# Mutating a minibinder against a bacterial YbaK-domain protein

The target was a bacterial YbaK/aminoacyl-tRNA synthetase-associated domain-containing protein.

Target sequence: MVAMLEVVTMKEIDAIFAVTDALGIHREKLVIPLGPATPGRVRRLPSGKLEITVDAARPIEEWVRELPGLITAAGGG

Starting binder: SLEEEKEYVKEFVDDLVNGNFELHTGPEAREALKKIKSAKKAYKELFGENPEVEKVLDAYIELYEKYIAEQ

The predicted pose of the binder on its target:
């Protein structure tokens, strides 16, 4: 039970923004908790914003490849 | 009151230290940055110097300043 990431940093946020920018999602529509989780997740908040919770146990480079699918699932849900 | 201010500042700072804080962008980011800077100052005045708390608050300030400048 050892989390690899304790707090979200610029590295993770830059990687997320690269994906969301490419998808045309404005950054002001995002909320990024600075406490990561296992597993990472995306959900739509009551405000209408997307909450993107970084995966604590996976390298950010791997996890962001799944991010478009997680965003689609949150928007389709 | 002073006790209400102490409670607010301590709860706010404890949330940041525990990672129970969120990065917002846009107008909310500027307000969050102001609150963090204000809390850093207030925490020092109310509770004294704490290098570990200051390190965390400085990290949040740097994070917010970067993403505000990029907008």
């Amino acid at each position: 039970m050892v989390a690899m990431l304790e707090v979200v940093t610029m590295k993770e946020i830059d990687a997320i923004f690269a994906v969301t920018d490419a998808l045309g999602i404005h950054r002001e529509k995002l909320v990024i908790p600075l406490g990561p989780a296992t597993p990472g997740r995306v959900r739509r908040l009551p405000s209408g914003k997307l909450e993107i919770t970084v995966d604590a146990a996976r390298p950010i480079e791997e996890w962001v490849r799944e991010l478009p699918g997680l965003i689609t699932a949150a928007g389709g849900g | 009151s002073l006790e209400e201010e102490k409670e607010y500042v301590k709860e706010f700072v404890d949330d940041l230290v525990n990672g129970n804080f969120e990065l917002h962008t846009g107008p909310e980011a500027r307000e969050a940055l102001k609150k963090i800077k204000s809390a850093k100052k207030a925490y020092k005045e109310l509770f004294g110097e704490n290098p570990e708390v200051e390190k965390v608050l400085d990290a949040y300030i740097e994070l917010y300043e970067k993403y505000i400048a990029e907008q």

All structures and outcomes here were computed, not measured.

1. The first step paired two mutations in a binder loop, F21->W/E22->L. F21 made a backbone hydrogen bond with target L34, while E22 lay against target V31 and P33, near the like-charged E51. With both mutations in place, predicted binding was weaker than for the starting design. No reliable pose emerged. The new side chains may have suited the loop poorly, but neither could be blamed alone.

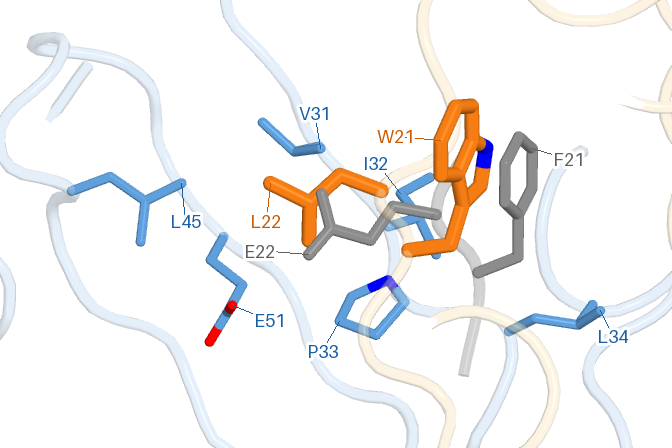
F21->W/E22->L, with old side chains in gray, new ones in orange, and target V31, I32, P33, L34, L45 and E51 in blue. The close-ups each come from a single predicted structure, whose polar contacts are dashed; only those that persist from model to model count as bonds in the text.

2. Y60->I/Y67->I changed the binder's third helix. Y60 touched target L34; Y67 touched target I13 and F17 and hydrogen-bonded to D14 and the M10 backbone. For this binder, the modelled association was on par with the start, which was retained. I60 still met target L34, and I67 met target M10 and I13. Nonpolar packing may have offset the lost hydrogen bonds.

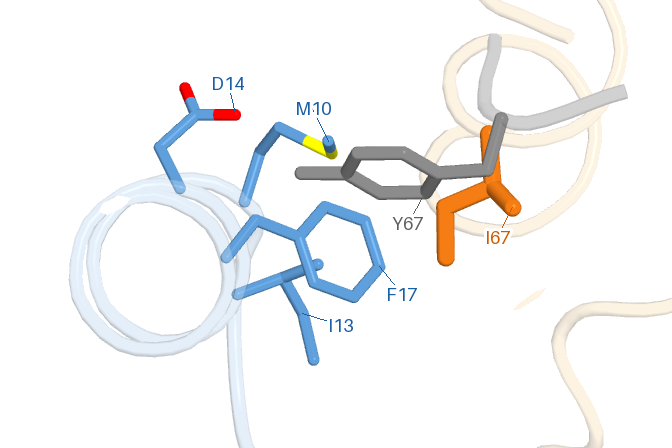
Y67->I beside target M10, I13, D14 and F17.

3. F21->L altered only the loop residue whose backbone bonded to target L34. It amounted to a predicted downgrade from the start. The binder could not be placed with confidence, and the old contact did not explain why, since leucine offers the same backbone groups.

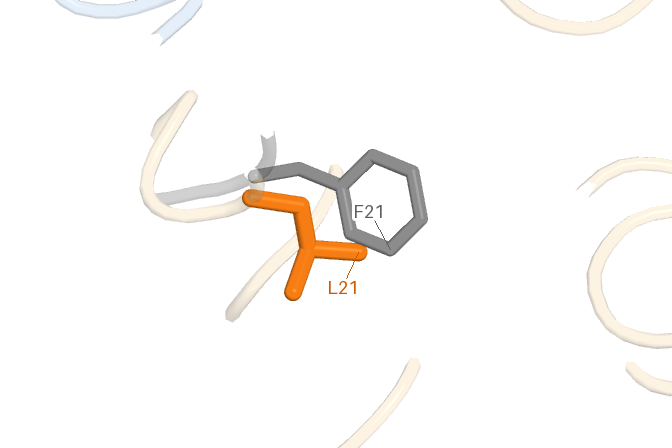
F21->L laid onto the earlier design's pose, with no target residue near enough to draw.

4. E70->D shortened a third-helix residue that formed a salt bridge with target R27 and sat near target D14. On evaluation, this binder was predicted to bind more weakly than the start. Its pose was uncertain. Aspartate kept the charge, so its shorter reach may have been the problem.

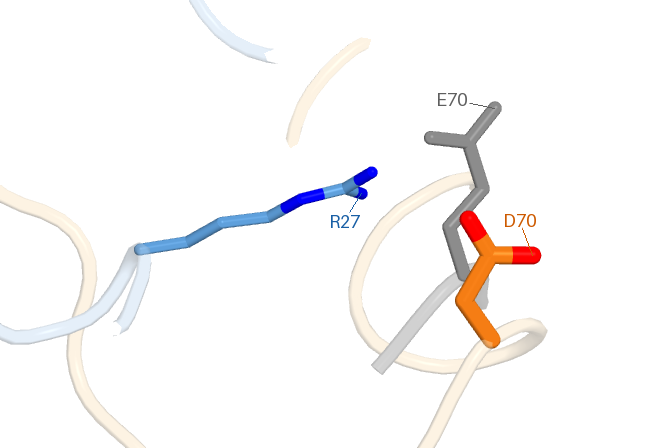
E70->D with target R27.

5. L23->F replaced a loop leucine that rested on target I13 and I32 and shared a backbone hydrogen bond with the latter. Against the target, the variant performed worse than the start in the prediction. No dependable pose resulted; perhaps the rigid ring fitted less well beside the target strand.

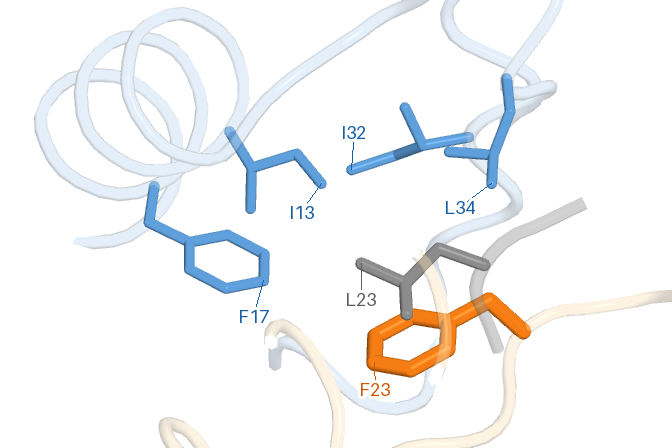
L23->F among target I13, F17, I32 and L34.

6. E62->L/K66->L removed two charges from the third helix. Both old residues touched target M10, and K66 also formed a salt bridge with target D14. With the leucines in place, computed binding was far weaker than for the start. The binding mode was unresolved. Losing the bridge or making the helix surface too oily could have contributed.

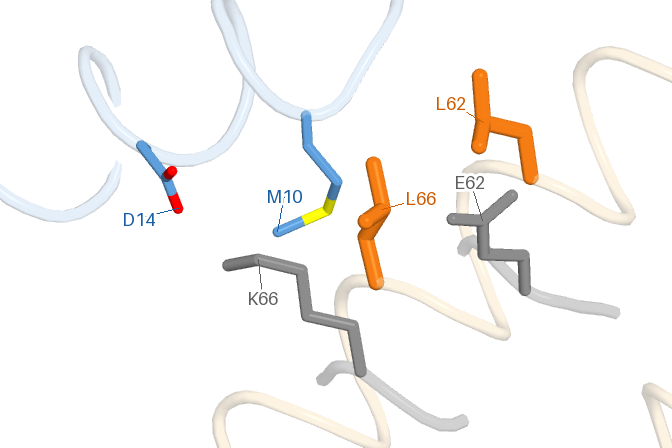
E62->L/K66->L near target M10 and D14.

7. E62->I changed just one of those neighbours of target M10. For the binder carrying it, predicted association matched the start, which remained the best design so far. Isoleucine kept the M10 contact. Position 62 apparently needed no charge, casting suspicion on K66->L in step 6 without proving it responsible.

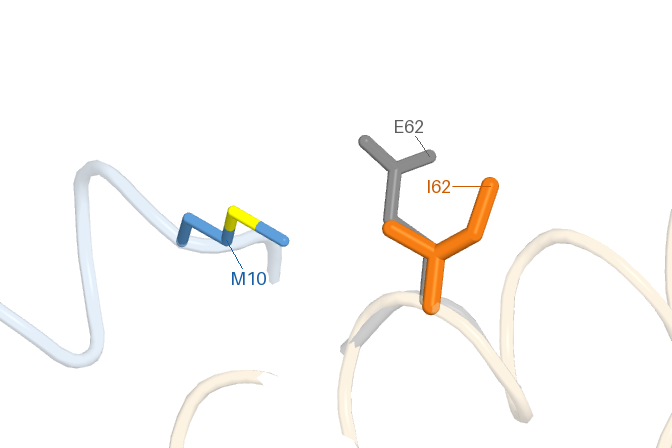
E62->I next to target M10.

8. Y67->R put a positive charge in place of the third-helix tyrosine that contacted target M10, I13, D14 and F17. This was a large downgrade from the start in modelled binding. No trustworthy pose was found. Although arginine could in principle pair with target D14, the largely nonpolar patch probably disfavored it.

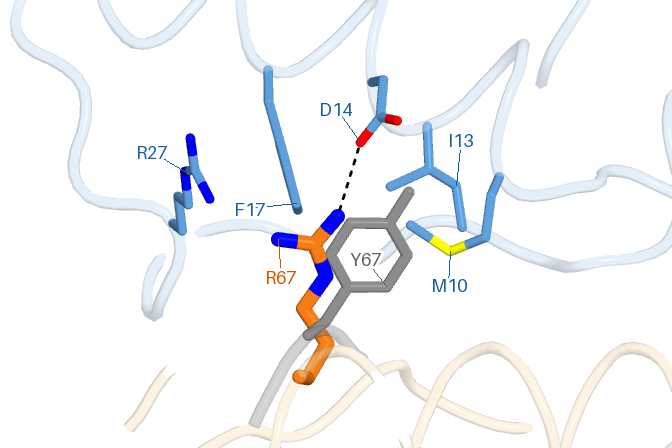
Y67->R with target M10, I13, D14, F17 and R27.

9. Y67->E gave the same position, facing the same target patch, a negative charge. This binder was expected to bind more weakly than the start. Its placement was again uncertain. Both charges had fared badly while isoleucine was tolerated in step 2, suggesting that position 67 mainly supplied hydrophobic packing.

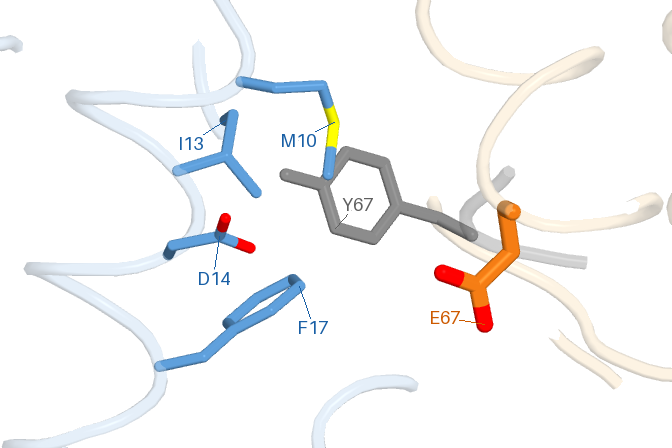
Y67->E with target M10, I13, D14 and F17.

10. Y8->E/E22->S changed the binder's first helix and its loop. Y8 had no consistent target contact; E22 touched target V31 and P33 near E51. The variant performed better than the start in the prediction and became the best design so far. E8 also lacked a steady contact, and S22 only grazed target residues 31 to 34. Relief of repulsion from target E51 was plausible, but neither mutation was tested alone.

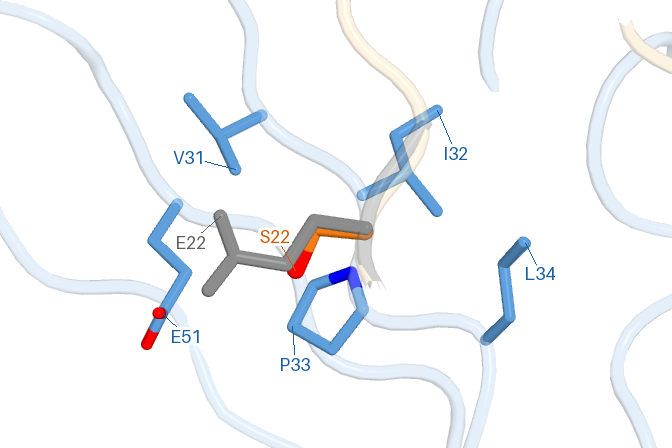
E22->S beside target V31, I32, P33, L34 and E51.

11. L23->F was tried on this new background, where the leucine touched target I13 and bonded to the I32 backbone. With phenylalanine in place, predicted binding was weaker than for the best design so far. The ring reached target I13, F17 and L34, and the backbone bond survived. However, binder E28 lost its salt bridge to target K49, and binder Y67 its hydrogen bond to target M10. Accommodating the ring probably disturbed these other contacts.

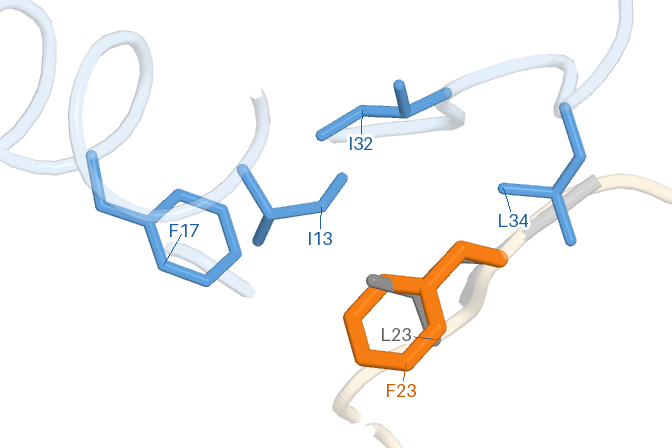
L23->F with target I13, F17, I32 and L34.

12. H24->Q replaced a loop histidine lying against target V31. For this binder, modelled association was favored over the best design so far, and the mutation was kept. Glutamine preserved the V31 contact and added a hydrogen bond to target K49. Its flexible amide, a good acceptor for lysine, likely explained the gain.

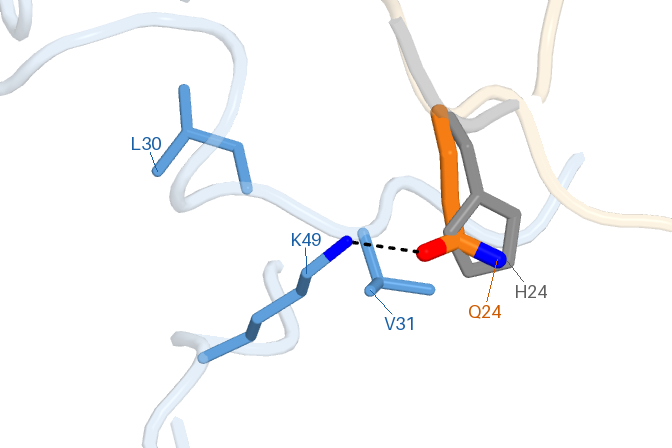
H24->Q near target L30, V31 and K49.

13. E70->Q neutralized the glutamate that paired with target R27 near D14. It was a large predicted downgrade from the best design so far. Q70 merely brushed target M10 and D14, the binder shifted, and its Q24 lost contact with target V31 and K49. Together with step 4, this suggested that both charge and length at position 70 helped orient the binder.

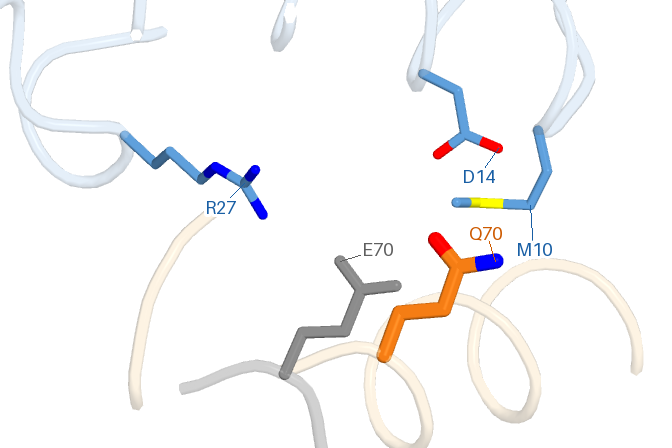
E70->Q with target M10, D14 and R27.

14. S22->G/L63->I changed the loop serine that skimmed target residues 31 to 34 and a third-helix leucine touching target I13. This binder was computed to bind far more weakly than the best design so far. G22 made similarly faint contacts, I63 met target L34 instead of I13, and binder Q24 lost target V31 and K49. Glycine's flexibility, isoleucine's different branching, or both may have unsettled the fit.

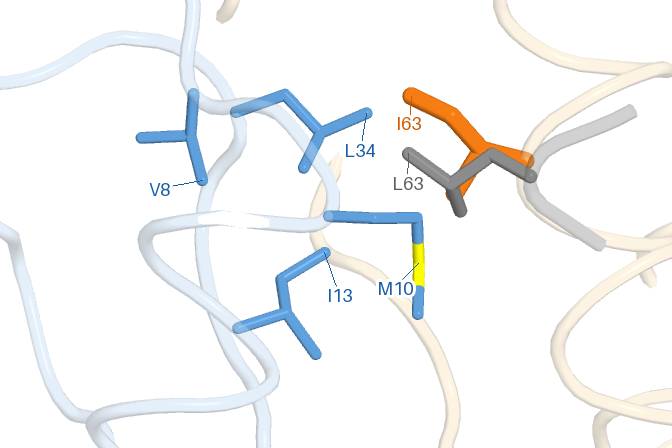
L63->I among target V8, M10, I13 and L34.

15. Y64->L replaced a third-helix tyrosine in only slight contact with target L34. In the prediction, the variant performed far worse than the best design so far. It had no reliable pose. So faint a contact did not explain the loss; the ring may have supported the binder's own structure.

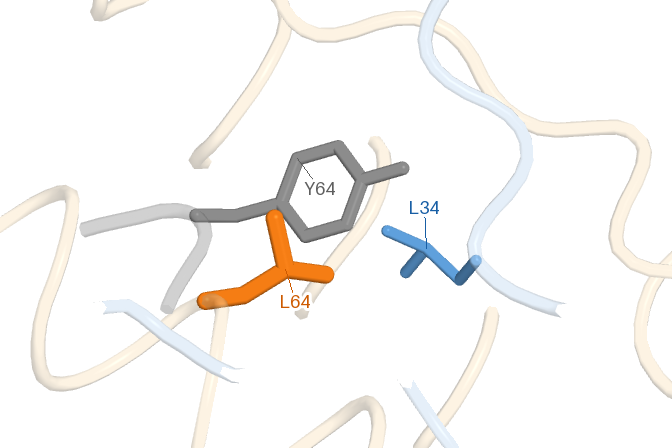
Y64->L beside target L34.

16. L23->I changed the loop leucine, which now touched target I13 and F17 and still bonded to the I32 backbone. With isoleucine in place, modelled binding was far weaker than for the best design so far. The complex could not be confidently modelled. Since phenylalanine had also lost twice, the site seemed to require leucine's shape as well as its hydrophobicity.

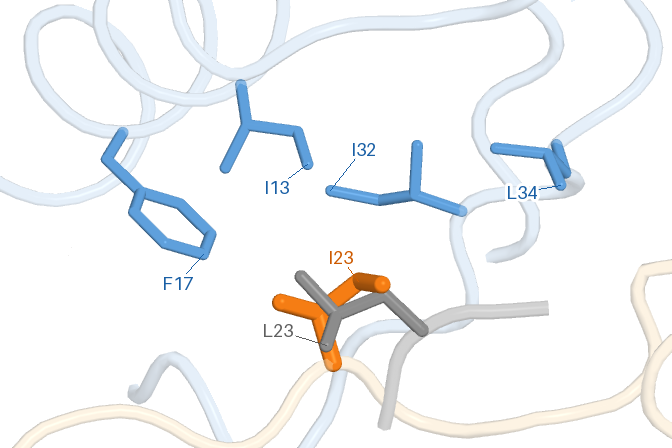
L23->I among target I13, F17, I32 and L34.

17. T25->A trimmed a loop threonine that hydrogen-bonded to the backbone of target R27 and E28. For this binder, predicted association was favored over the best design so far, and alanine was carried forward. A25 rested on target R27, binder L23 reached target L34, and binder A59 and Y60 gained target V7. Some contacts disappeared, including the bridge from binder E28 to target K49. The smaller residue may have let the binder settle into better overall packing.

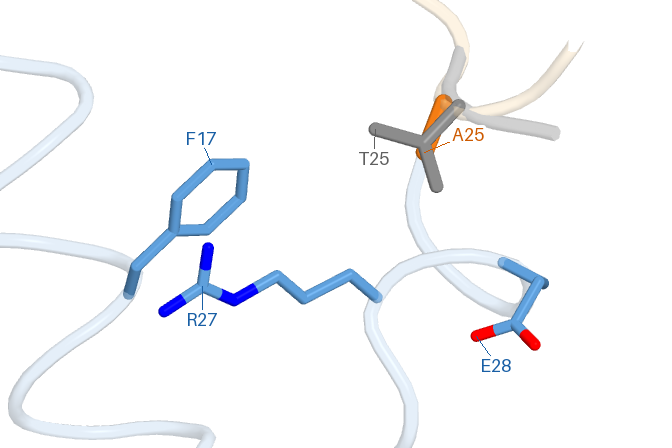
T25->A near target F17, R27 and E28.

18. A25->L enlarged the alanine resting on target R27. It amounted to a large downgrade in computed binding from the best design so far. Leucine met target F17 instead. Although some third-helix contacts returned, binder L23, A59 and Y60 lost target L34, V7 and L5, respectively. The added bulk probably undid the fit that alanine had allowed.

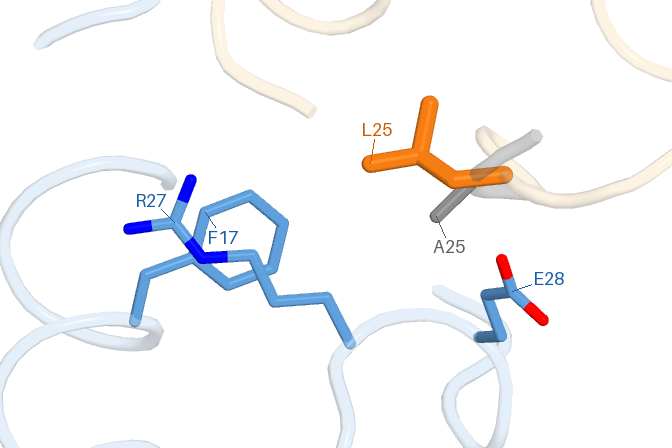
A25->L near target F17, R27 and E28.

The overall best design came from step 17 and carried Y8->E/E22->S/H24->Q/T25->A. It was predicted to bind far better than the start, with a confidently modelled interface.

Final binder: SLEEEKEEVKEFVDDLVNGNFSLQAGPEAREALKKIKSAKKAYKELFGENPEVEKVLDAYIELYEKYIAEQ

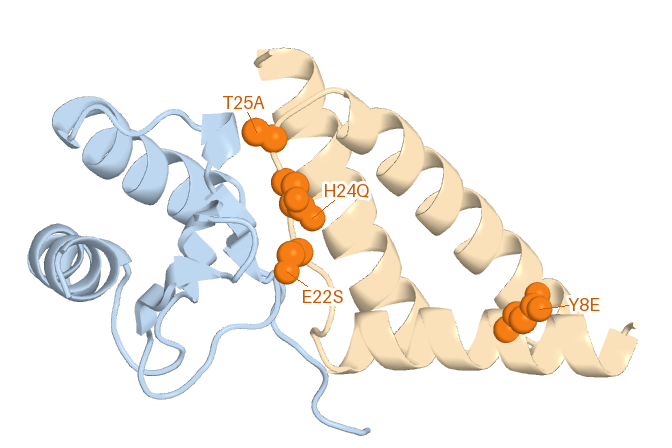
The final complex, with the target in pale blue, the binder in pale orange and side chains that differ from the start as orange spheres.

The predictions favored a binder loop whose residues 19, 21 and 23 made backbone hydrogen bonds with target G35, L34 and I32. Its preferred side chains were phenylalanine at 21, leucine at 23 against target I13 and L34, glutamine at 24 reaching target K49, and a small alanine at 25. Serine at 22 was favored, though only introduced together with Y8->E.

They also favored a third helix covering the target's nonpolar surface: binder V56, A59 and Y60 over target M4, L5 and V7, and binder L63, Y64, K66 and Y67 over target M10, F17 and L34. Position 64 preferred tyrosine to leucine, 67 a hydrophobic residue, and 70 glutamate, even though its salt bridge was absent from the final model. Position 62 was more tolerant. The changes to avoid, by these predictions, were reshaping 21 or 23, adding bulk at 25, replacing both 62 and 66 with leucine, placing a charge at 67, and shortening or neutralizing 70.